The site on FagA, a protein from Aquabacterium, poses a problem of mixed chemistry. Its largely helical surface sets aromatic and aliphatic side chains beside charged ones, so a binder must cover nonpolar surface while accommodating polar groups. The binder here is a nanobody, numbered sequentially along its chain, as is the target. All structures and binding outcomes are predictions from modeled interfaces, not measurements.

Target sequence: MERWDFLAMRVRCALYPDDPRVIDQLFTMGGWLHDSGDACAWDVAHRTANVLMDTAEDTALPWQWRCQCLDQVARPLGVMQHIGRMSDAPPHMSSEYRRITQALVQRLSALEIHRESW

Starting nanobody: EVQLVESGGGLVQPGGSLRLSCAASDYTLSTLDVGWYRQAPGKGREFVAAIFWDGDTNYADSVKGRFTISRDNSKNTVYLQMNSLRAEDTAVYYCAARDPDDWFWKYWGQGTQVTVSS

Modelled complex:
């Protein structure tokens, strides 16, 4: 988690706006934490999606960086959608996961429409 | 359907070495993440190592410095070199593959037995 937090800060603050590899590294680190059992997949995927969405929406950041983050939001959302469809979670948890995921999908759709007007 | 086939398992003395292979027919592994898991009798399946589509690797702490995962795209094969083997490494070793955007392993092999015993 600590290394994930450092990557998240680099993405959120656009510390290296000419090197988009950190965006991929953030997503990949989430997968590593899940593979090793060190983190809950939902928690990391949800946090990753929010980092990318918040960054894409931050008009103080370079436009190109915002677009690169937006292009990558679908990846952690896909993980969240997969978890929301799994039948081994408690029913109220599955419903909550799908509700949160759907809200982020709507947020993404709205932002994609805005980008097309740019 | 992707078929993964493990090979190279066997009986070895403590401190010995083995190299496991994971090969696929009818599908190219070079675009996938490939990983190794193991399951000892009476225990859950445990992450061992992974090699990602871009060549990055991840290892469980218990095997760092002793095991090396590698990929040979010309042979469509992923290897796990296991050195300094210990009794606790005794397990069935499974190869797995997934698309790089997934955190959940989609394809699994049938497993190969590794036994470390004097």
């Amino acid at each position: 988690m600590e290394r994930w937090d450092f990557l998240a800060m680099r993405v959120r603050c656009a510390l290296y706006p000419d090197d988009p590899r950190v965006i991929d590294q953030l997503f990949t680190m989430g997968g590593w934490l899940h593979d090793s059992g060190d983190a809950c997949a939902w928690d990391v995927a949800h946090r990753t999606a929010n980092v990318l969405m918040d960054t894409a929406e931050d008009t103080a950041l370079p436009w190109q960086w915002r677009c690169q983050c937006l292009d990558q939001v679908a990846r952690p959302l896909g993980v969240m959608q997969h978890i929301g469809r799994m039948s081994d979670a408690p029913p109220h948890m599955s419903s909550e996961y799908r509700r949160i995921t759907q809200a982020l999908v709507q947020r993404l759709s709205a932002l994609e429409i805005h980008r097309e007007s740019w | 359907e992707v078929q993964l086939v493990e090979s190279g398992g066997g009986l070895v003395q403590p401190g010995g070495s083995l190299r496991l292979s994971c090969a696929a027919s009818d599908y190219t592994l070079s675009t996938l993440d490939v990983g190794w898991y193991r399951q000892a009798p009476g225990k859950g399946r445990e992450f061992v190592a992974a090699i990602f589509w871009d060549g990055d690797t991840n290892y469980a702490d218990s095997v760092k410095g002793r095991f090396t995962i590698s990929r040979d795209n010309s042979k469509n094969t992923v290897y796990l070199q296991m050195n300094s083997l210990r009794a606790e490494d005794t397990a069935v070793y499974y190869c797995a593959a997934r698309d790089p955007d997934d955190w959940f392993w989609k394809y699994w092999g049938q497993g190969t037995q590794v036994t470390v015993s004097s």

At the start, the binder's framework residue Phe47 rests against target Asp35 and Ser36, while CDR2 meets target Trp32 and CDR3 supplies aromatic and charged contacts. Every substitution is made in the binder, and each variant is compared with the baseline, the best design so far.

## Variant 1: positions 52 and 103

Carrying F52K and W103I, the nanobody is predicted to be a far weaker binder than the baseline. Phe52 in CDR2 lies against target Trp32, and Trp103 in CDR3 covers target Phe27, Gly30, Gly31, Ala41, Val44, Ala45 and Val79. Glycines and alanines leave room for a broad ring that isoleucine is unlikely to fill. The variant cannot be placed reliably, however, and either substitution could be responsible.

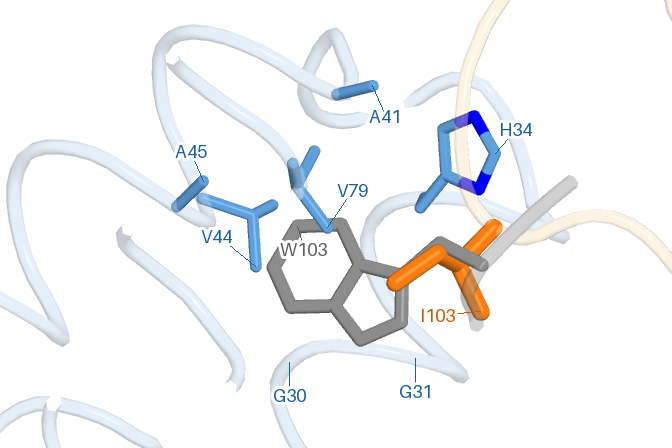
W103I near target Gly30, Gly31, Val44 and Val79, with the old side chain gray, the new one orange and target residues blue. Throughout, dashed lines are the polar contacts of just the one model drawn; the text goes by what most predictions agree on, which may be fewer bonds.

## Variant 2: positions 101 and 104

D101E with F104M loses to the baseline by a wide margin in predicted binding. In CDR3, Asp101 forms a salt bridge with target Arg75, and Phe104 nestles among target His34, Val79, His82 and Ile83. Glutamate keeps the charge but lengthens its reach, while methionine exchanges a rigid ring for a flexible chain. No dependable binding geometry emerges, so preserving charge and hydrophobicity appears insufficient.

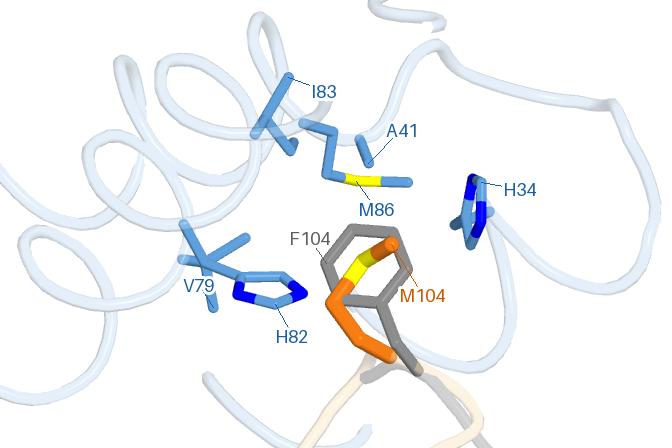
F104M near target His34, Val79, His82 and Ile83.

## Variant 3: position 98

R98K pushes predicted binding downward. Arg98 in CDR3 pairs with target Asp35. Lysine retains the charge but lacks arginine's flat guanidinium group. The variant's placement is uncertain, leaving it unclear whether that difference matters.

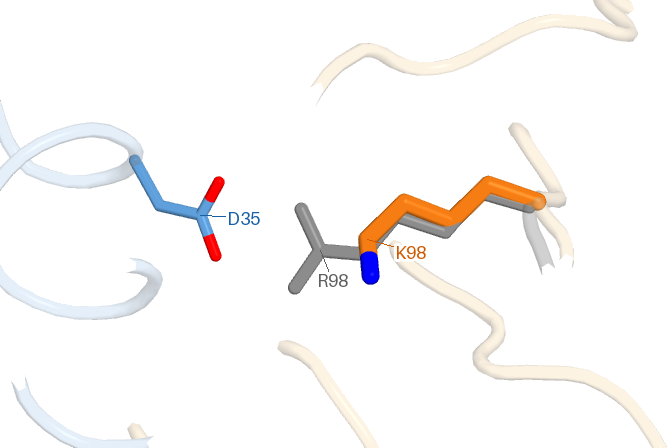
R98K beside target Asp35, overlaid on the earlier design's pose.

## Variant 4: positions 103 and 104

With W103R and F104L, the nanobody is expected to bind much more weakly. The neighboring rings cover the target's nonpolar patch around Val79. Arginine would bring charge into that patch, and leucine would offer less surface, although the model finds no reliable arrangement to confirm either explanation.

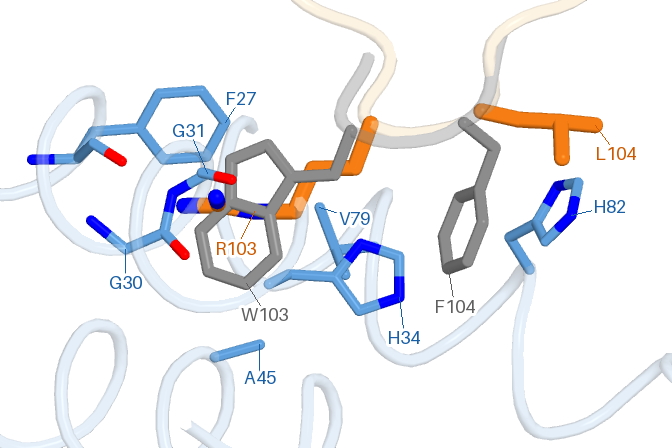
W103R and F104L near target Phe27, His34, Val79 and His82, overlaid on the earlier design's pose.

## Variant 5: positions 52 and 58

F52V with N58I ties with the baseline in predicted binding. Both original CDR2 residues contact target Trp32. Ile58 keeps that contact, whereas Val52 meets target Thr28 instead. The ring at position 52 thus seems dispensable, at least with isoleucine at 58.

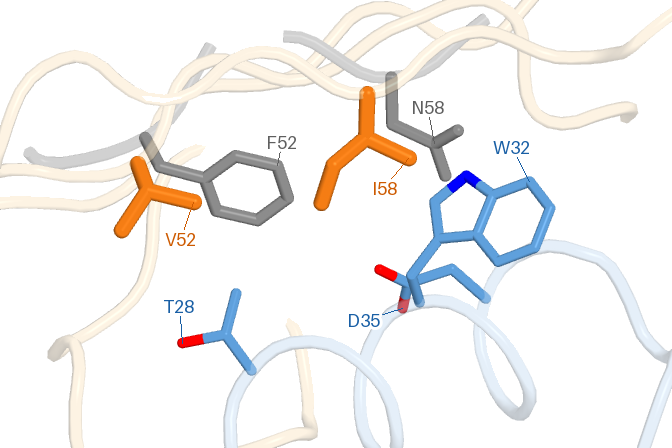
F52V and N58I near target Thr28, Trp32 and Asp35.

## Variant 6: positions 58 and 104

N58D and F104Y together drive predicted binding sharply downward. Aspartate puts a charge where Asn58 meets target Trp32, and tyrosine adds a hydroxyl to the ring beside target Val79 and Ile83. Either group could be costly to bury, but the variant's position is unresolved.

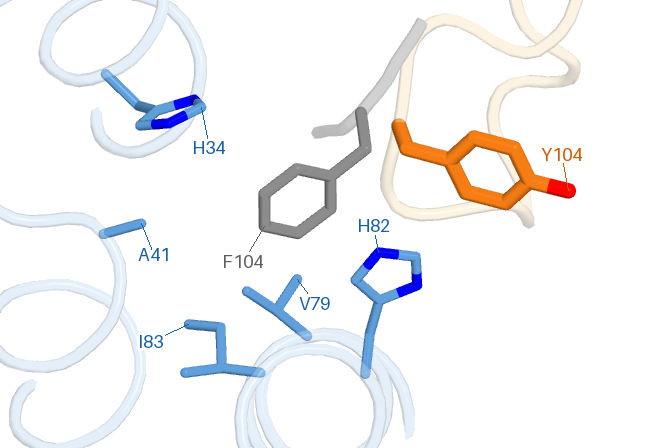
F104Y near target His34, Val79 and Ile83, overlaid on the earlier design's pose.

## Variant 7: positions 54 and 104

Carrying D54H and F104H, the design is modeled as a weaker binder than the baseline. Asp54 in CDR2 has no steady target contact, whereas Phe104 is well surrounded. A smaller, more polar ring at 104 is therefore the likelier cause, though the substitutions are not separated and the modeled complex is uncertain.

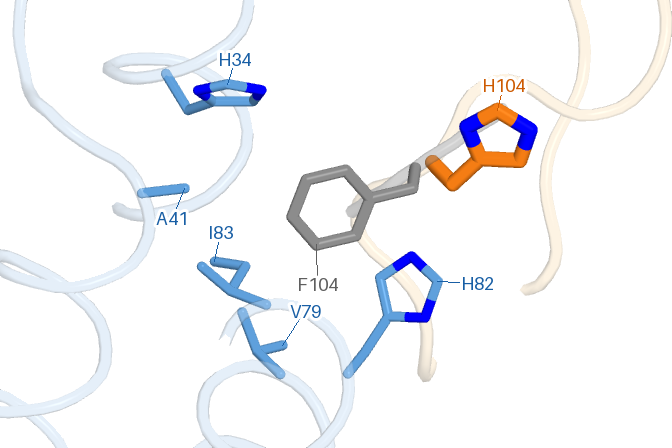
F104H near target His34, Val79, His82 and Ile83.

## Variant 8: position 52

Between F52W and the baseline, the predicted advantage goes to the baseline. The phenyl contact with target Trp32 gives way to no trustworthy arrangement. Since only this residue changes, the result suggests that a larger ring fits poorly here.

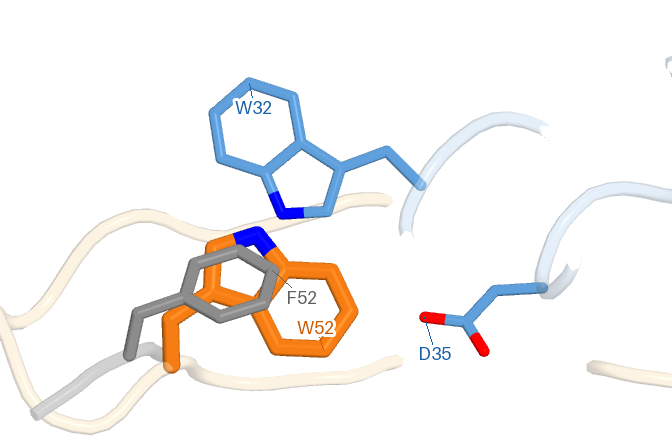
F52W near target Trp32 and Asp35.

## Variant 9: positions 57 and 104

T57F with F104L lowers predicted binding steeply. Thr57 in CDR2 only grazes target Trp32, so this variant adds a ring at the margin while removing one beside target Val79 and His82. It cannot be positioned with confidence, and any benefit from the new ring appears not to compensate.

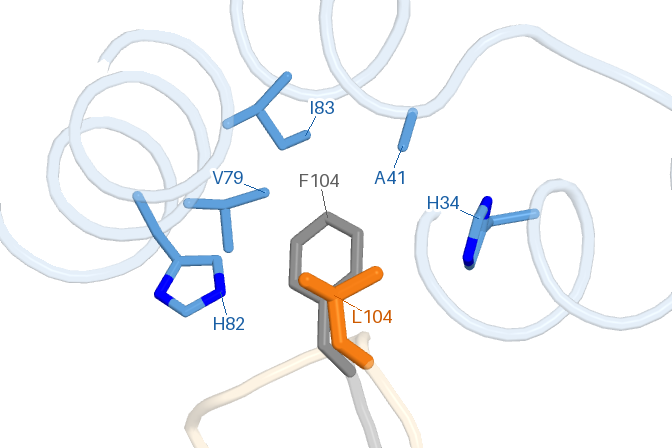
F104L near target His34, Val79, His82 and Ile83.

## Variant 10: positions 33 and 56

Carrying D33S and D56A, the nanobody is predicted to be a stronger binder. Position 33 in CDR1 has no steady target contact before or after. In CDR2, Ala56 merely brushes target Trp32, against which Asp56 rested, while binder Phe104 gains contact with target Ala41. Removing negative charge may help near the target's acidic residues, but the contacts do not establish this. Both substitutions enter the baseline.

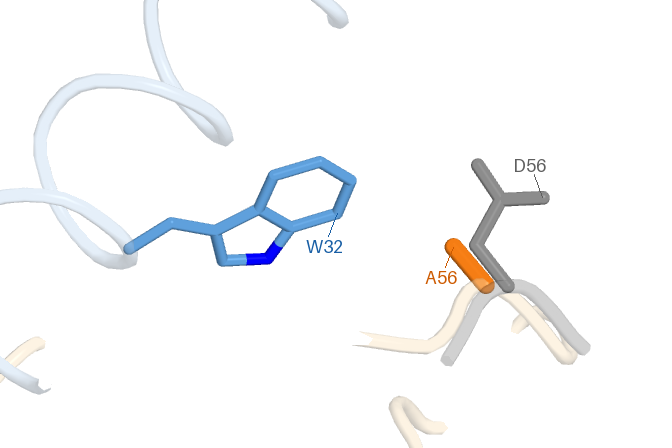
D56A beside target Trp32.

## Variant 11: position 98

R98K, made on the new baseline, gives a predicted tie. Lys98 keeps the salt bridge with target Asp35 that arginine makes. The same substitution fared worse in the starting design, so tolerance of lysine seems to depend on the surrounding sequence. Arg98 stays.

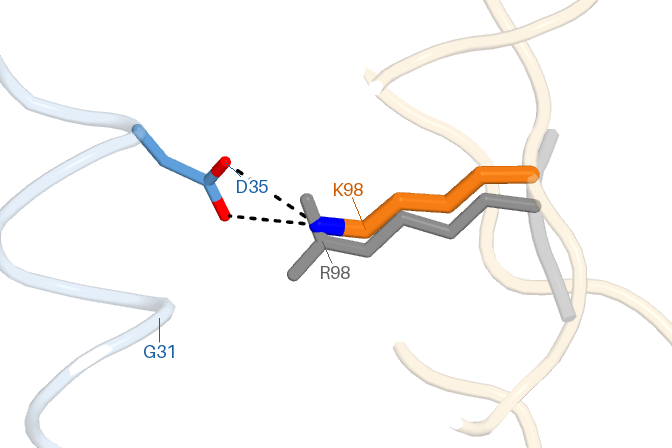
R98K near target Gly31 and Asp35.

## Variant 12: positions 58 and 104

N58F with F104Y sends predicted binding far downward. Phenylalanine adds bulk beside target Trp32, and tyrosine again brings a hydroxyl toward the target's Ala41, Val79 and Ile83. No reliable complex results. Tyr104 has now fared badly with different partners, which casts suspicion on it without isolating it.

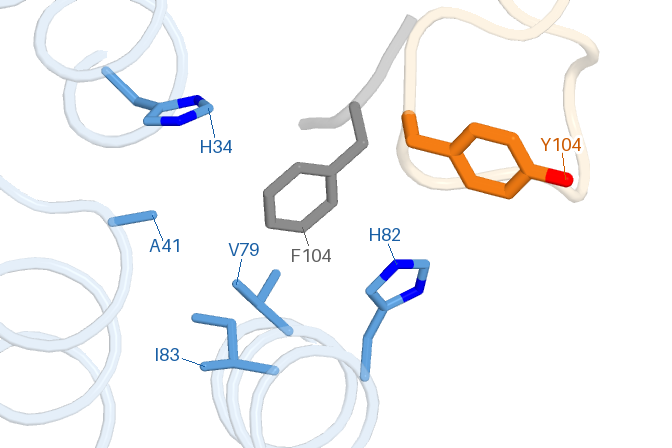
F104Y near target Ala41, Val79 and Ile83, overlaid on the earlier design's pose.

## Variant 13: positions 57 and 104

With T57F and F104S, computed binding is far weaker than the baseline's. Position 57 starts with only a glancing contact to target Trp32, while serine would leave most of Phe104's space beside target Val79 and Ile83 empty. That loss is a plausible cause, though the variant's placement is doubtful.

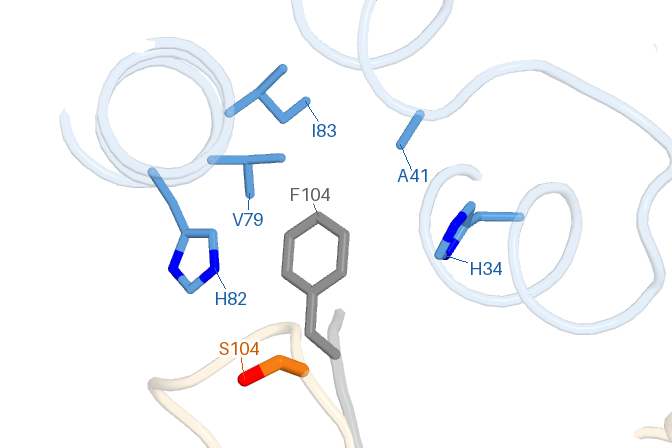
F104S near target His34, Val79 and Ile83, overlaid on the earlier design's pose.

## Variant 14: positions 101 and 104

D101Y with F104L leaves the baseline far ahead in predicted binding. Tyrosine removes the charge that pairs with target Arg75, and leucine cannot reproduce a flat ring against target His34 and His82. The model settles on no clear arrangement, and both losses may contribute.

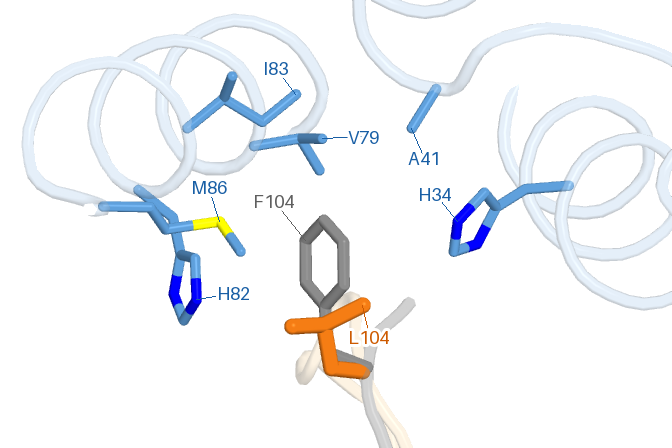
F104L near target His34, Val79 and His82, overlaid on the earlier design's pose.

## Variant 15: positions 52 and 58

F52L and N58D push predicted binding strongly downward. Both replace contacts with target Trp32, and the resulting complex is poorly defined. Because Val52 with Ile58 was tolerated, the charge at 58 is a more plausible culprit than the lost ring, although leucine is not tested alone.

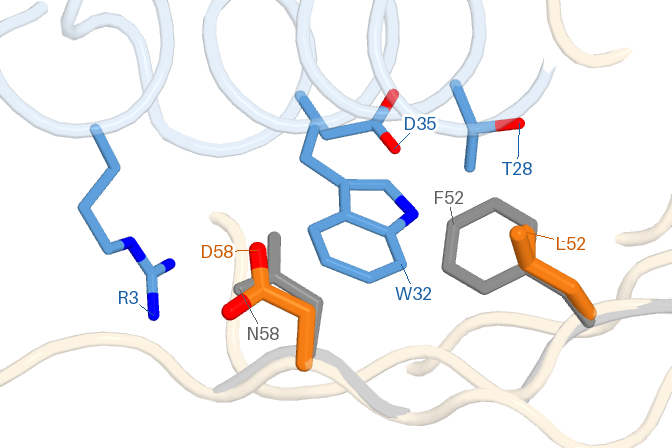
F52L and N58D near target Thr28, Trp32 and Asp35, overlaid on the earlier design's pose.

## Variant 16: positions 54 and 56

Carrying D54R and A56D, the nanobody is predicted to bind more strongly than the baseline. Arg54 forms a salt bridge with target Asp24, where Asp54 had no steady partner. The restored Asp56 lightly touches target Thr28 as well as Trp32. Elsewhere, binder Asp102 gains a hydrogen bond to target His82 and binder Phe104 reaches target Met86, while binder Trp105 loses a hydrogen bond to target Asp35.

Charge complementarity is a reasonable explanation, though the substitutions are not separated. Both are carried forward, so Ala56 is evidently not required.

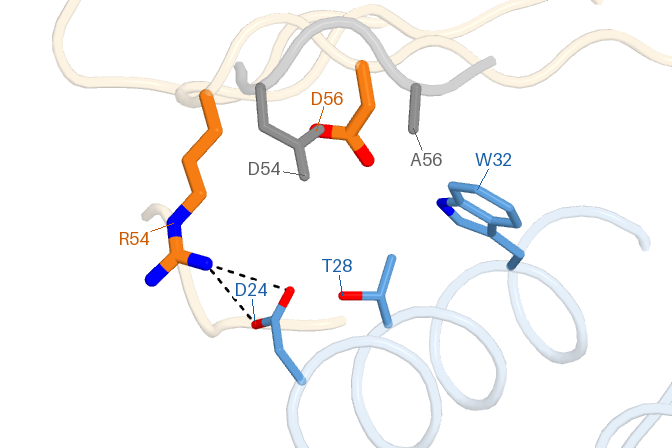
D54R and A56D near target Asp24, Thr28 and Trp32.

## Variant 17: position 52

F52E holds a large predicted advantage over the baseline. Where phenylalanine simply lay against target Trp32, glutamate contacts both Thr28 and Trp32 and hydrogen-bonds to the latter. Its methylene groups can supply packing while its carboxylate accepts a hydrogen bond.

Binder Trp103 also gains a hydrogen bond to the backbone of target Phe27, and binder Trp105 regains its bond to target Asp35, although binder Asp56 now sits near the like charge of target Asp24. This single substitution may let the whole interface seat better, and it joins the baseline.

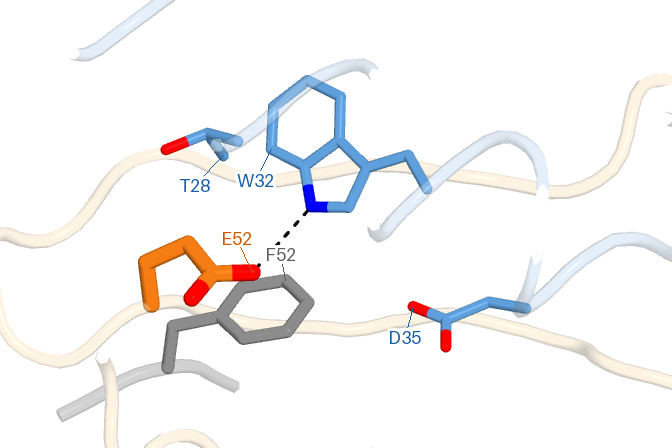
F52E near target Thr28, Trp32 and Asp35.

## Variant 18: position 57

T57Q leaves predicted binding essentially where it was. Glutamine, like threonine, only skims target Trp32, consistent with a peripheral position. Thr57 is retained.

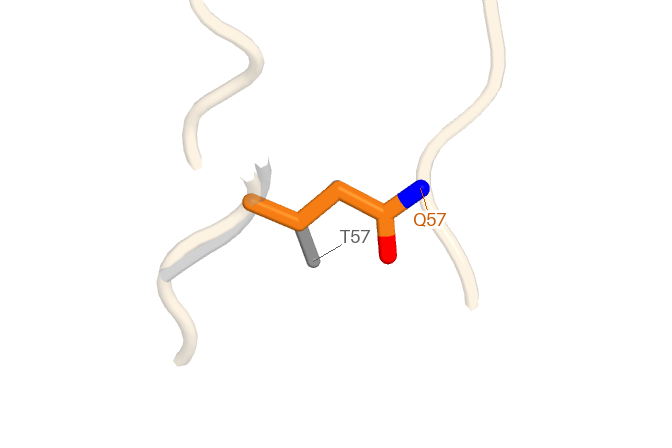
T57Q, with no target residue close enough to be drawn.

## Variant 19: positions 52 and 54

Carrying E52D and R54K, the design is expected to bind about as well as the baseline. The shorter Asp52 loses glutamate's contacts with target Trp32 and only brushes target Thr28. Lys54 forms a salt bridge with target Asp24, which Arg54 scarcely reaches in this baseline, but also approaches the positive target Arg75.

Binder Asp101 gains contact with target Phe27, while binder Trp103 and Trp105 lose their hydrogen bonds to target Phe27 and Asp35. Gains and losses may cancel, and the hydrogen bond to target Trp32 appears not to be indispensable. The baseline stands.

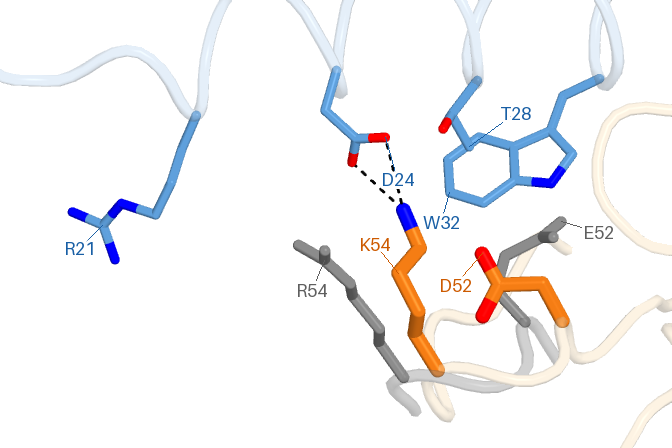
E52D and R54K near target Arg21, Asp24, Thr28 and Trp32.

## What the target favors

The best design overall is variant 17, which differs from the start by D33S, F52E and D54R. Its interface is modeled with confidence, and it is predicted to bind far better than the starting nanobody.

Final nanobody: EVQLVESGGGLVQPGGSLRLSCAASDYTLSTLSVGWYRQAPGKGREFVAAIEWRGDTNYADSVKGRFTISRDNSKNTVYLQMNSLRAEDTAVYYCAARDPDDWFWKYWGQGTQVTVSS

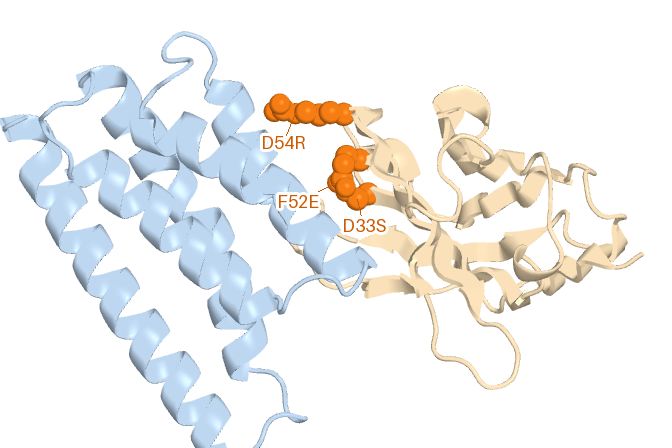
The final complex, with the target pale blue, the binder pale orange and side chains that differ from the start as orange spheres.

The predictions favor an aromatic core in CDR3, with Trp103 over the target's Gly30, Gly31 and nearby nonpolar residues, and Phe104 among target His34, Val79, His82 and Ile83. Every variant replacing either ring loses ground, though each also carries another substitution. Around this core, the favored design pairs binder Arg98 with target Asp35, Asp101 with target Arg75 and Asp102 with target His82. Binder Phe47 and Trp105 add further contact at target Asp35.

In CDR2, the clearest predicted gain comes from glutamate at 52, beside target Thr28 and Trp32, with aspartate comparable when accompanied by Lys54. A positive residue at 54 seems to suit target Asp24, and position 57 tolerates glutamine. The predictions argue against tryptophan at 52 and, less directly, against aspartate at 58, replacing Asp101, or disturbing the rings at 103 and 104.